# Mutating a nanobody against ribosomal RNA small subunit methyltransferase G

The target is ribosomal RNA small subunit methyltransferase G from Actinomycetota.

Target sequence: MLRGEGELRGLIGPREQSRLWERHLLNSAAVVQHLPSTGLIVDVGSGAGLPGVVIAAMLPDAEVVLLEPMERRTQWLEEVVSTLGLTNARVERGRAEEYDGVLEADVVTARAVAATEKLARWCLPLLRPGGQLVALKGSSAAKELESAKYVLRKLGGDAGEVLDAPTIEGVDSTTVVRVMLKTVR

Starting nanobody, numbered sequentially along its chain: QVQLQESGGGLVQAGGSLRLSCAASGRTFGIDIMGWFRQAPGKEREFVAAIDVALGFTYDADSVKGRFAISRDNAKNTVYLQMNSLKPEDTAVYYCAADNLNQDIDSTEEWTYWGQGTQVTVSS

All structures and effects described here come from computation, not experiment.

## F29L, Y59M and D99K

The binder's Phe29 (CDR1) rests against target Arg23, His24 and Asn27. Its Tyr59 (CDR2) meets target Met70, and its Asp99 (CDR3) grazes target Val113 and Ala114. Once F29L, Y59M and D99K are introduced, predicted binding becomes far weaker. No reliable pose emerges, so no single mutation can be blamed.

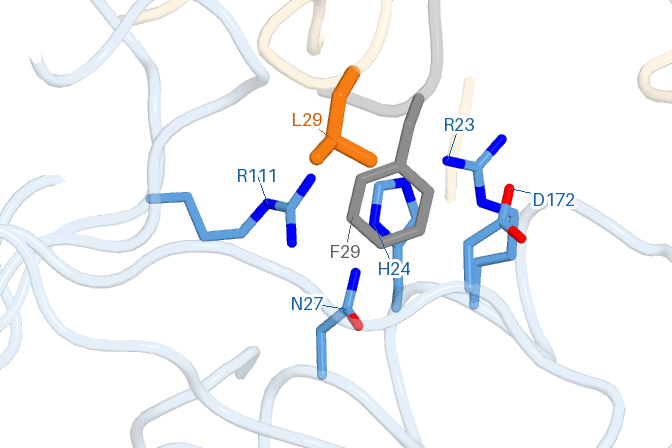
F29L near target Arg23, His24 and Asn27, with the old side chain gray, the new one orange and target residues blue. Here and below, any dashes link polar atoms that lie close in one sampled model; a bond that most other predictions lack is treated as absent in the text.

## I33V, F57Q and D104W

Binder Ile33 (CDR1) contacts target Met70, Phe57 (CDR2) lies against target Arg72 and Trp76, and Asp104 (CDR3) brushes target Arg95. With I33V, F57Q and D104W in place, the candidate is predicted to badly underperform the running best. Its placement is too uncertain to reveal a cause.

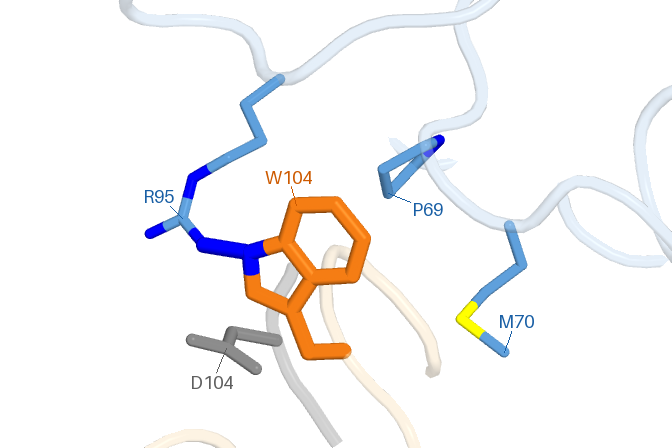
D104W near target Pro69, Met70 and Arg95.

## F57D

F57D alone swaps the ring against target Arg72 and Trp76 for a small acid. Predicted affinity worsens sharply, and no dependable pose remains. These target side chains probably favor a broad, flat partner over a negative charge.

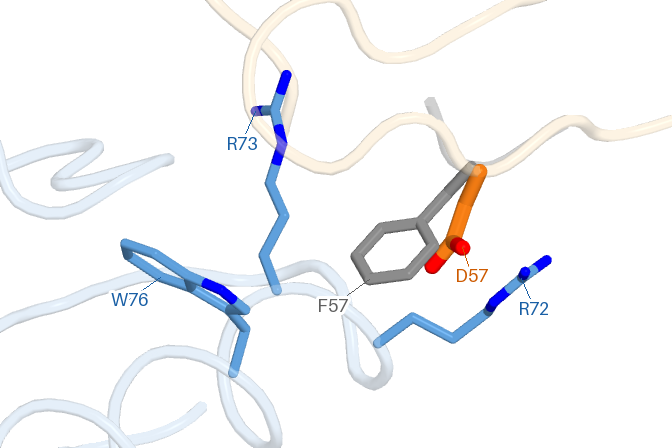
F57D laid onto the earlier design's pose, near target Arg72, Arg73 and Trp76.

## L55Y, T58Y and Q103R

In CDR2, Leu55 touches target Ala48 and Trp76, and Thr58's backbone hydrogen-bonds to target Arg72. In CDR3, Gln103 contacts target Arg95 and Trp122 and bonds to target Ala96's backbone. Should L55Y, T58Y and Q103R be adopted, the target is expected to be held far more weakly. Without a trustworthy pose, their effects cannot be separated.

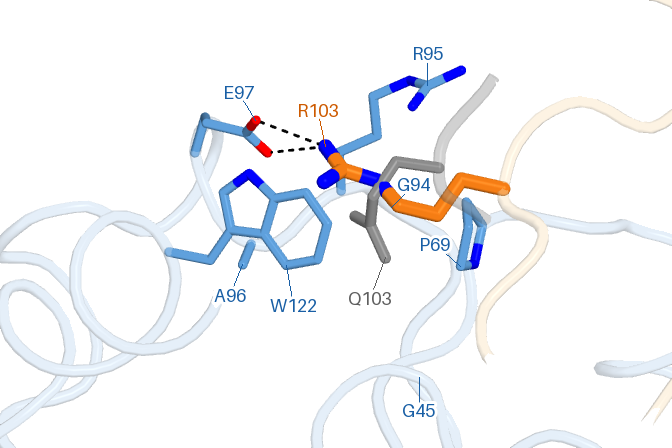
Q103R near target Arg95, Ala96, Glu97 and Trp122.

## Y59M and Q103G

Y59M replaces the ring on target Met70, while Q103G removes the side chain beside target Arg95 and Trp122. Here's what the pair does: it greatly lowers predicted affinity. The binder finds no convincing placement, perhaps because both positions give up packing surface.

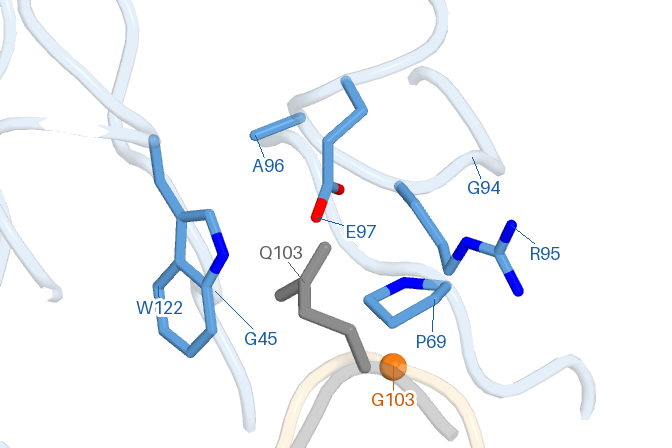
Q103G laid onto the earlier design's pose, near target Arg95, Ala96 and Trp122.

## F29Y, E110W and Y113F

Binder Phe29 sits on the helix carrying target Arg23, His24 and Asn27. In CDR3, Glu110 touches target Trp122 near the like-charged Glu97, and Tyr113 meets target Val113. Note that F29Y, E110W and Y113F leave predicted affinity about as it is. Tyr29 hydrogen-bonds to target Asn27 and Arg23's backbone, Trp110 sheds the charge conflict, and Phe113 keeps its contact. Tidier chemistry brings no net gain, so the starting design stays.

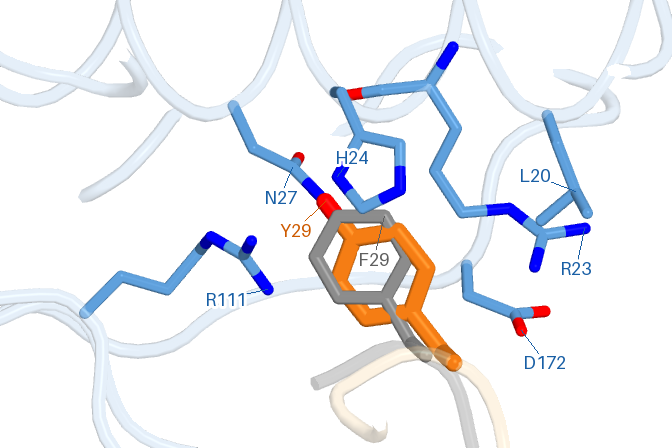
F29Y near target Arg23, His24 and Asn27.

## Y113V

Binder Tyr113 leans on target Val113. Once Y113V is introduced, the nanobody becomes a tighter predicted binder and the new running best. The valine keeps that contact. Elsewhere, binder Arg27 gains packing on target Lys137 and Gly138, and binder Tyr59 on target Arg72, while CDR3 loses hydrogen bonds. The smaller side chain may let the loops resettle, but the contacts offer no clear explanation.

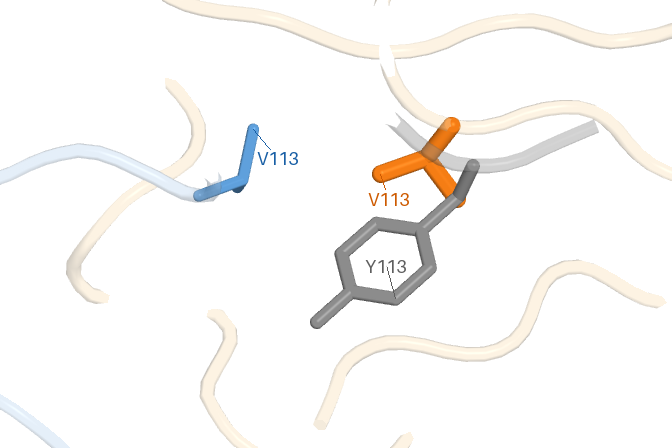
Y113V beside target Val113.

## L55G and V113W

Binder Leu55 now contacts target Arg15, Ala48 and Trp76, and the binder's Val113 meets the target's Val113. With L55G and V113W in place, the candidate falls far behind the running best in predicted binding. Its pose is unresolved, and either lost packing or added bulk could be responsible.

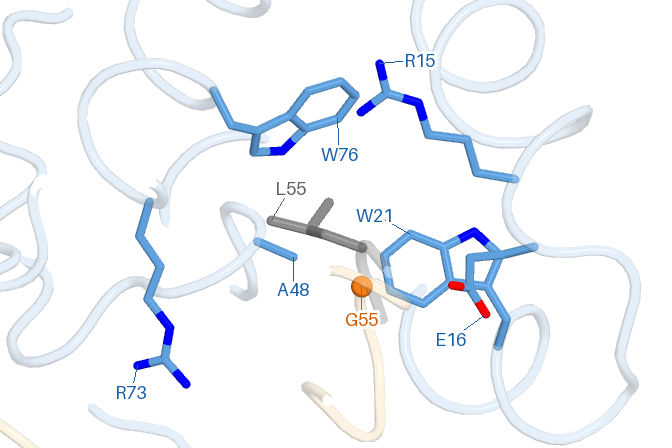
L55G near target Arg15, Ala48 and Trp76.

## F29S

Binder Phe29 now nestles among target His24, Asn27, Arg111 and Leu136. For F29S, predicted affinity is much worse. Serine only skims target His24 and Arg111, suggesting that this site needs a large ring to fill it.

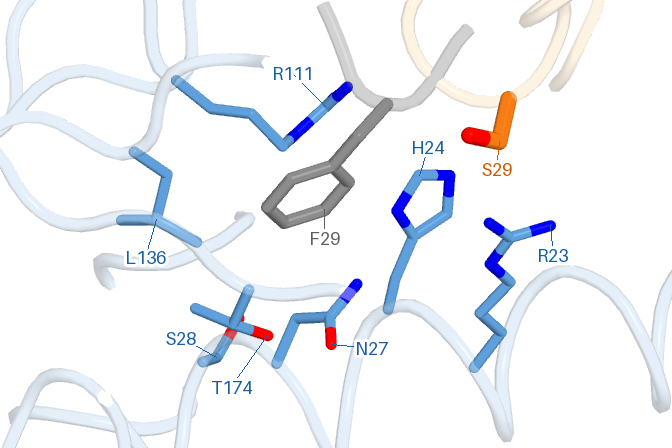
F29S near target His24, Asn27, Arg111 and Leu136.

## N100K

Asn100 in CDR3 hydrogen-bonds to target Arg73 and Arg111's backbone, and contacts target Ala112. Should N100K be adopted, the modelled hold on the target will be far weaker. Lysine still packs here, but loses those bonds and brings positive charge close to target Arg111. A small, neutral hydrogen-bonding group seems a better fit.

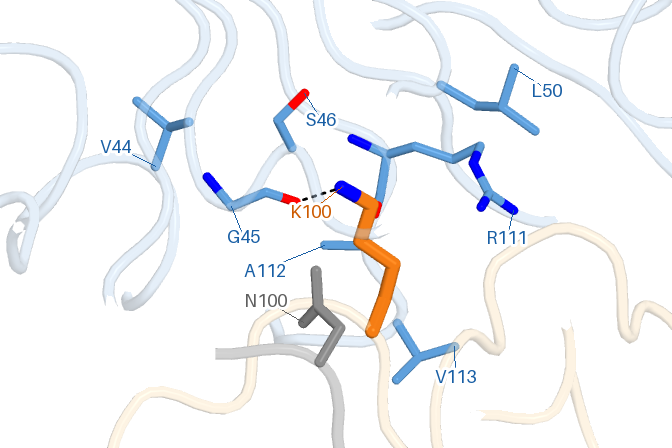
N100K near target Arg111, Ala112 and Val113.

## Y59T

Binder Tyr59 spans target Met70 and Arg72. Here's the effect of Y59T: it lowers predicted affinity. Threonine loses target Met70 and hardly reaches Arg72, so it is probably too short to replace the ring.

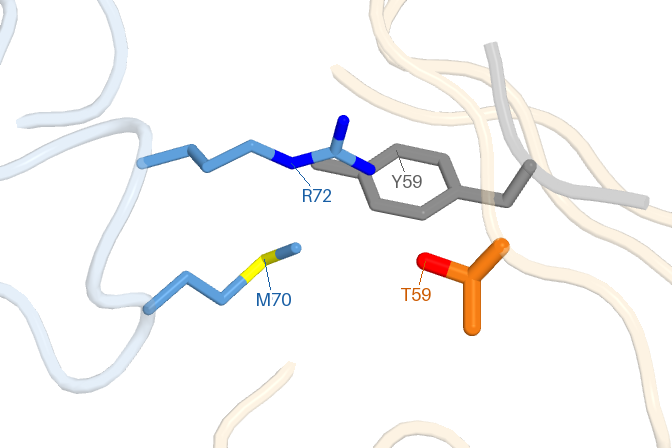
Y59T near target Met70 and Arg72.

## D32G, Y59G and L101I

Asp32 in CDR1 forms a salt bridge with target Arg111, and Tyr59 covers target Met70 and Arg72. Leu101 in CDR3 reaches target Val44, Ala112 and Trp122. Together, D32G, Y59G and L101I greatly weaken predicted affinity. Ile101 still packs, but the salt bridge and the ring's contacts disappear, and the pose shifts. These losses probably add up.

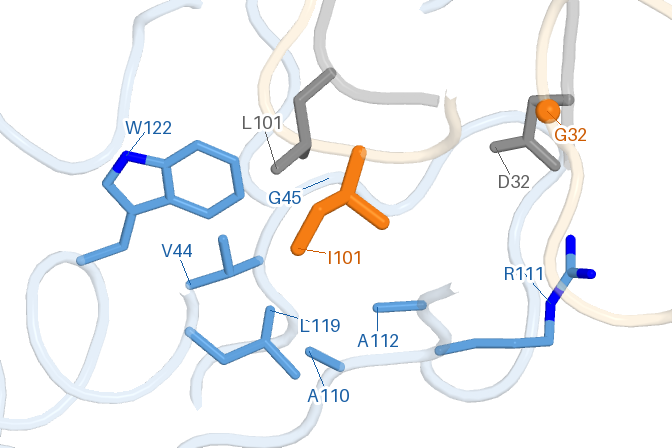
L101I and D32G near target Val44, Arg111, Ala112 and Trp122.

## T58D, Y59W and T112I

Binder Thr58 bonds through its backbone to target Arg72, Tyr59 contacts target Met70 and Arg72, and Thr112 (CDR3) touches target Val113. Once T58D, Y59W and T112I are introduced, the binder is computed to be far weaker. These contacts all survive, and Ile112 adds target Ala114, so they do not explain the drop.

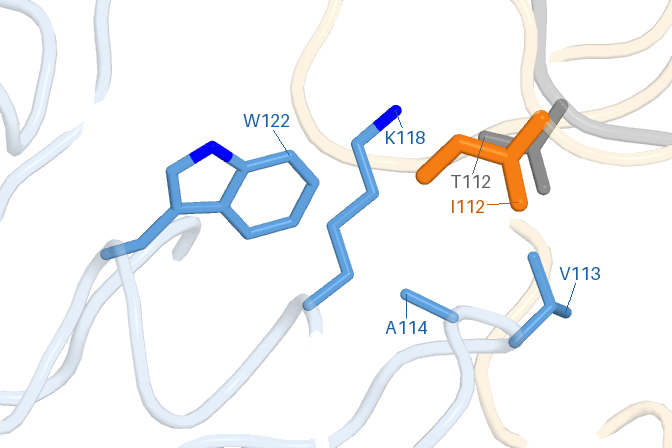
T112I near target Val113 and Ala114.

## G30F and Q103R

Gly30 in CDR1 makes only glancing contact with target Arg111, Ala112 and Val113. Binder Gln103 now rests on target Pro69 and Arg95. With G30F and Q103R in place, the candidate is predicted to outbind the running best, and replaces it.

Phe30 fills the space against target Arg111, Ala112, Leu136, Lys137 and Gly138. Arg103 reaches target Trp122 and forms a salt bridge with target Glu97, despite the nearby positive Arg95. Either mutation could drive the gain. Q103R also appeared in an unfavorable candidate, which shows why a group's result cannot be assigned to each member.

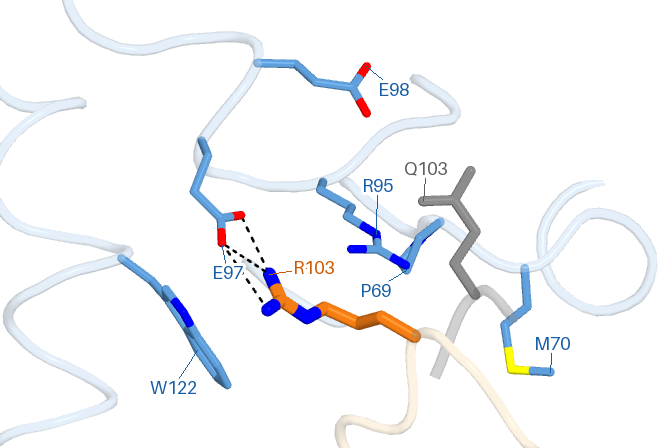
Q103R near target Arg95, Glu97 and Trp122.

## A54M, L101M and I105P

Ala54 in CDR2 scarcely touches target Arg15 and Ala48. In CDR3, Leu101 contacts target Gly45, Ala112 and Trp122, and Ile105 meets target Met70. Predicted affinity improves with A54M, L101M and I105P, and all are carried forward.

Met54 settles among target Leu20, Trp21, His24 and Ala48, Met101 extends to target Val44 and Leu119, and Pro105 stays on target Met70. Flexible methionines plausibly fill these largely nonpolar recesses, and proline may stiffen the loop, though none is tested alone.

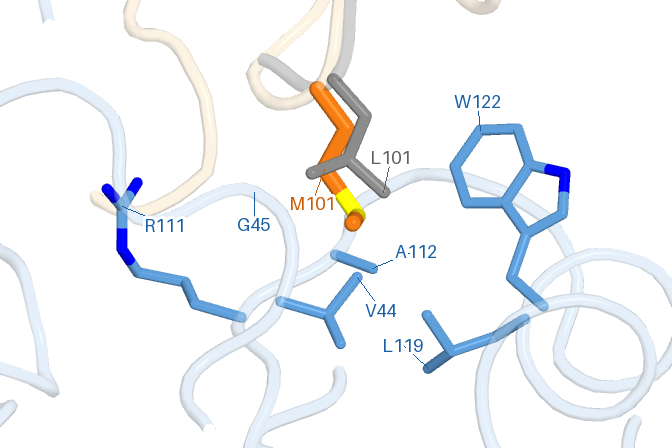
L101M near target Val44, Ala112, Leu119 and Trp122.

## F30G, M54R and N100D

Binder Phe30 lies against the target's Arg111 and Leu136 strands, Met54 sits by target Leu20 and Trp21, and Asn100 bonds to the backbone of target Arg111 and Val113. Should F30G, M54R and N100D be adopted, a far weaker hold is predicted. Gly30 gives up the ring's packing, Arg54 approaches the like-charged target Arg111, and Asp100 trades its hydrogen bonds for bonding to target Ala114. Each may contribute.

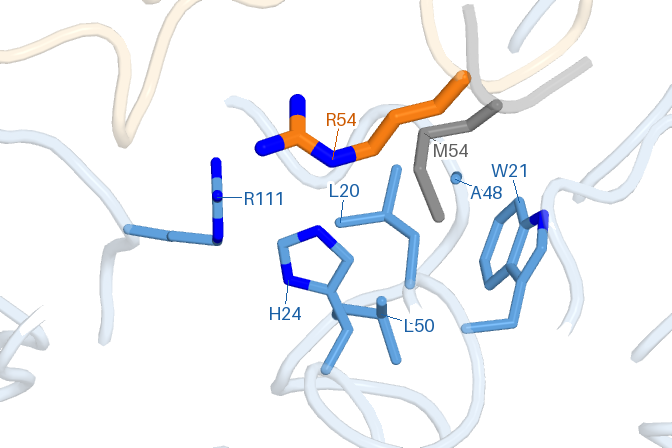
M54R near target Trp21, His24, Ala48 and Arg111.

## What the predictions favor

The best design carries G30F, A54M, L101M, Q103R, I105P and Y113V. It has a confidently modelled interface and is predicted to bind far better than the start.

Final sequence: QVQLQESGGGLVQAGGSLRLSCAASGRTFFIDIMGWFRQAPGKEREFVAAIDVMLGFTYDADSVKGRFAISRDNAKNTVYLQMNSLKPEDTAVYYCAADNMNRDPDSTEEWTVWGQGTQVTVSS

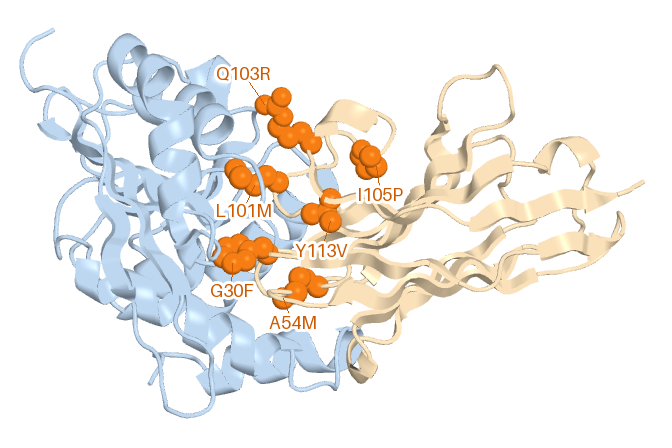
The final complex, with the target pale blue, the binder pale orange and side chains that differ from the start as orange spheres.

The predictions favor aromatic rings at binder positions 29, 57 and 59, facing target His24, Arg72 and Met70 respectively, and a small, neutral Asn100 bonded to the target backbone. Single mutations support these choices, along with valine over tyrosine at binder position 113.

Grouped mutations also favor Phe30 against target Leu136, Met54 by target Trp21, Met101 by target Trp122, and Arg103 paired with target Glu97. The best design retains binder Leu55 against target Trp76, and salt bridges from binder Asp32 and Asp52 to target Arg111 and Arg73.

The predictions argue against shrinking the rings at binder positions 29, 57 and 59, placing positive charge near target Arg111, or assuming that extra contacts mean tighter binding.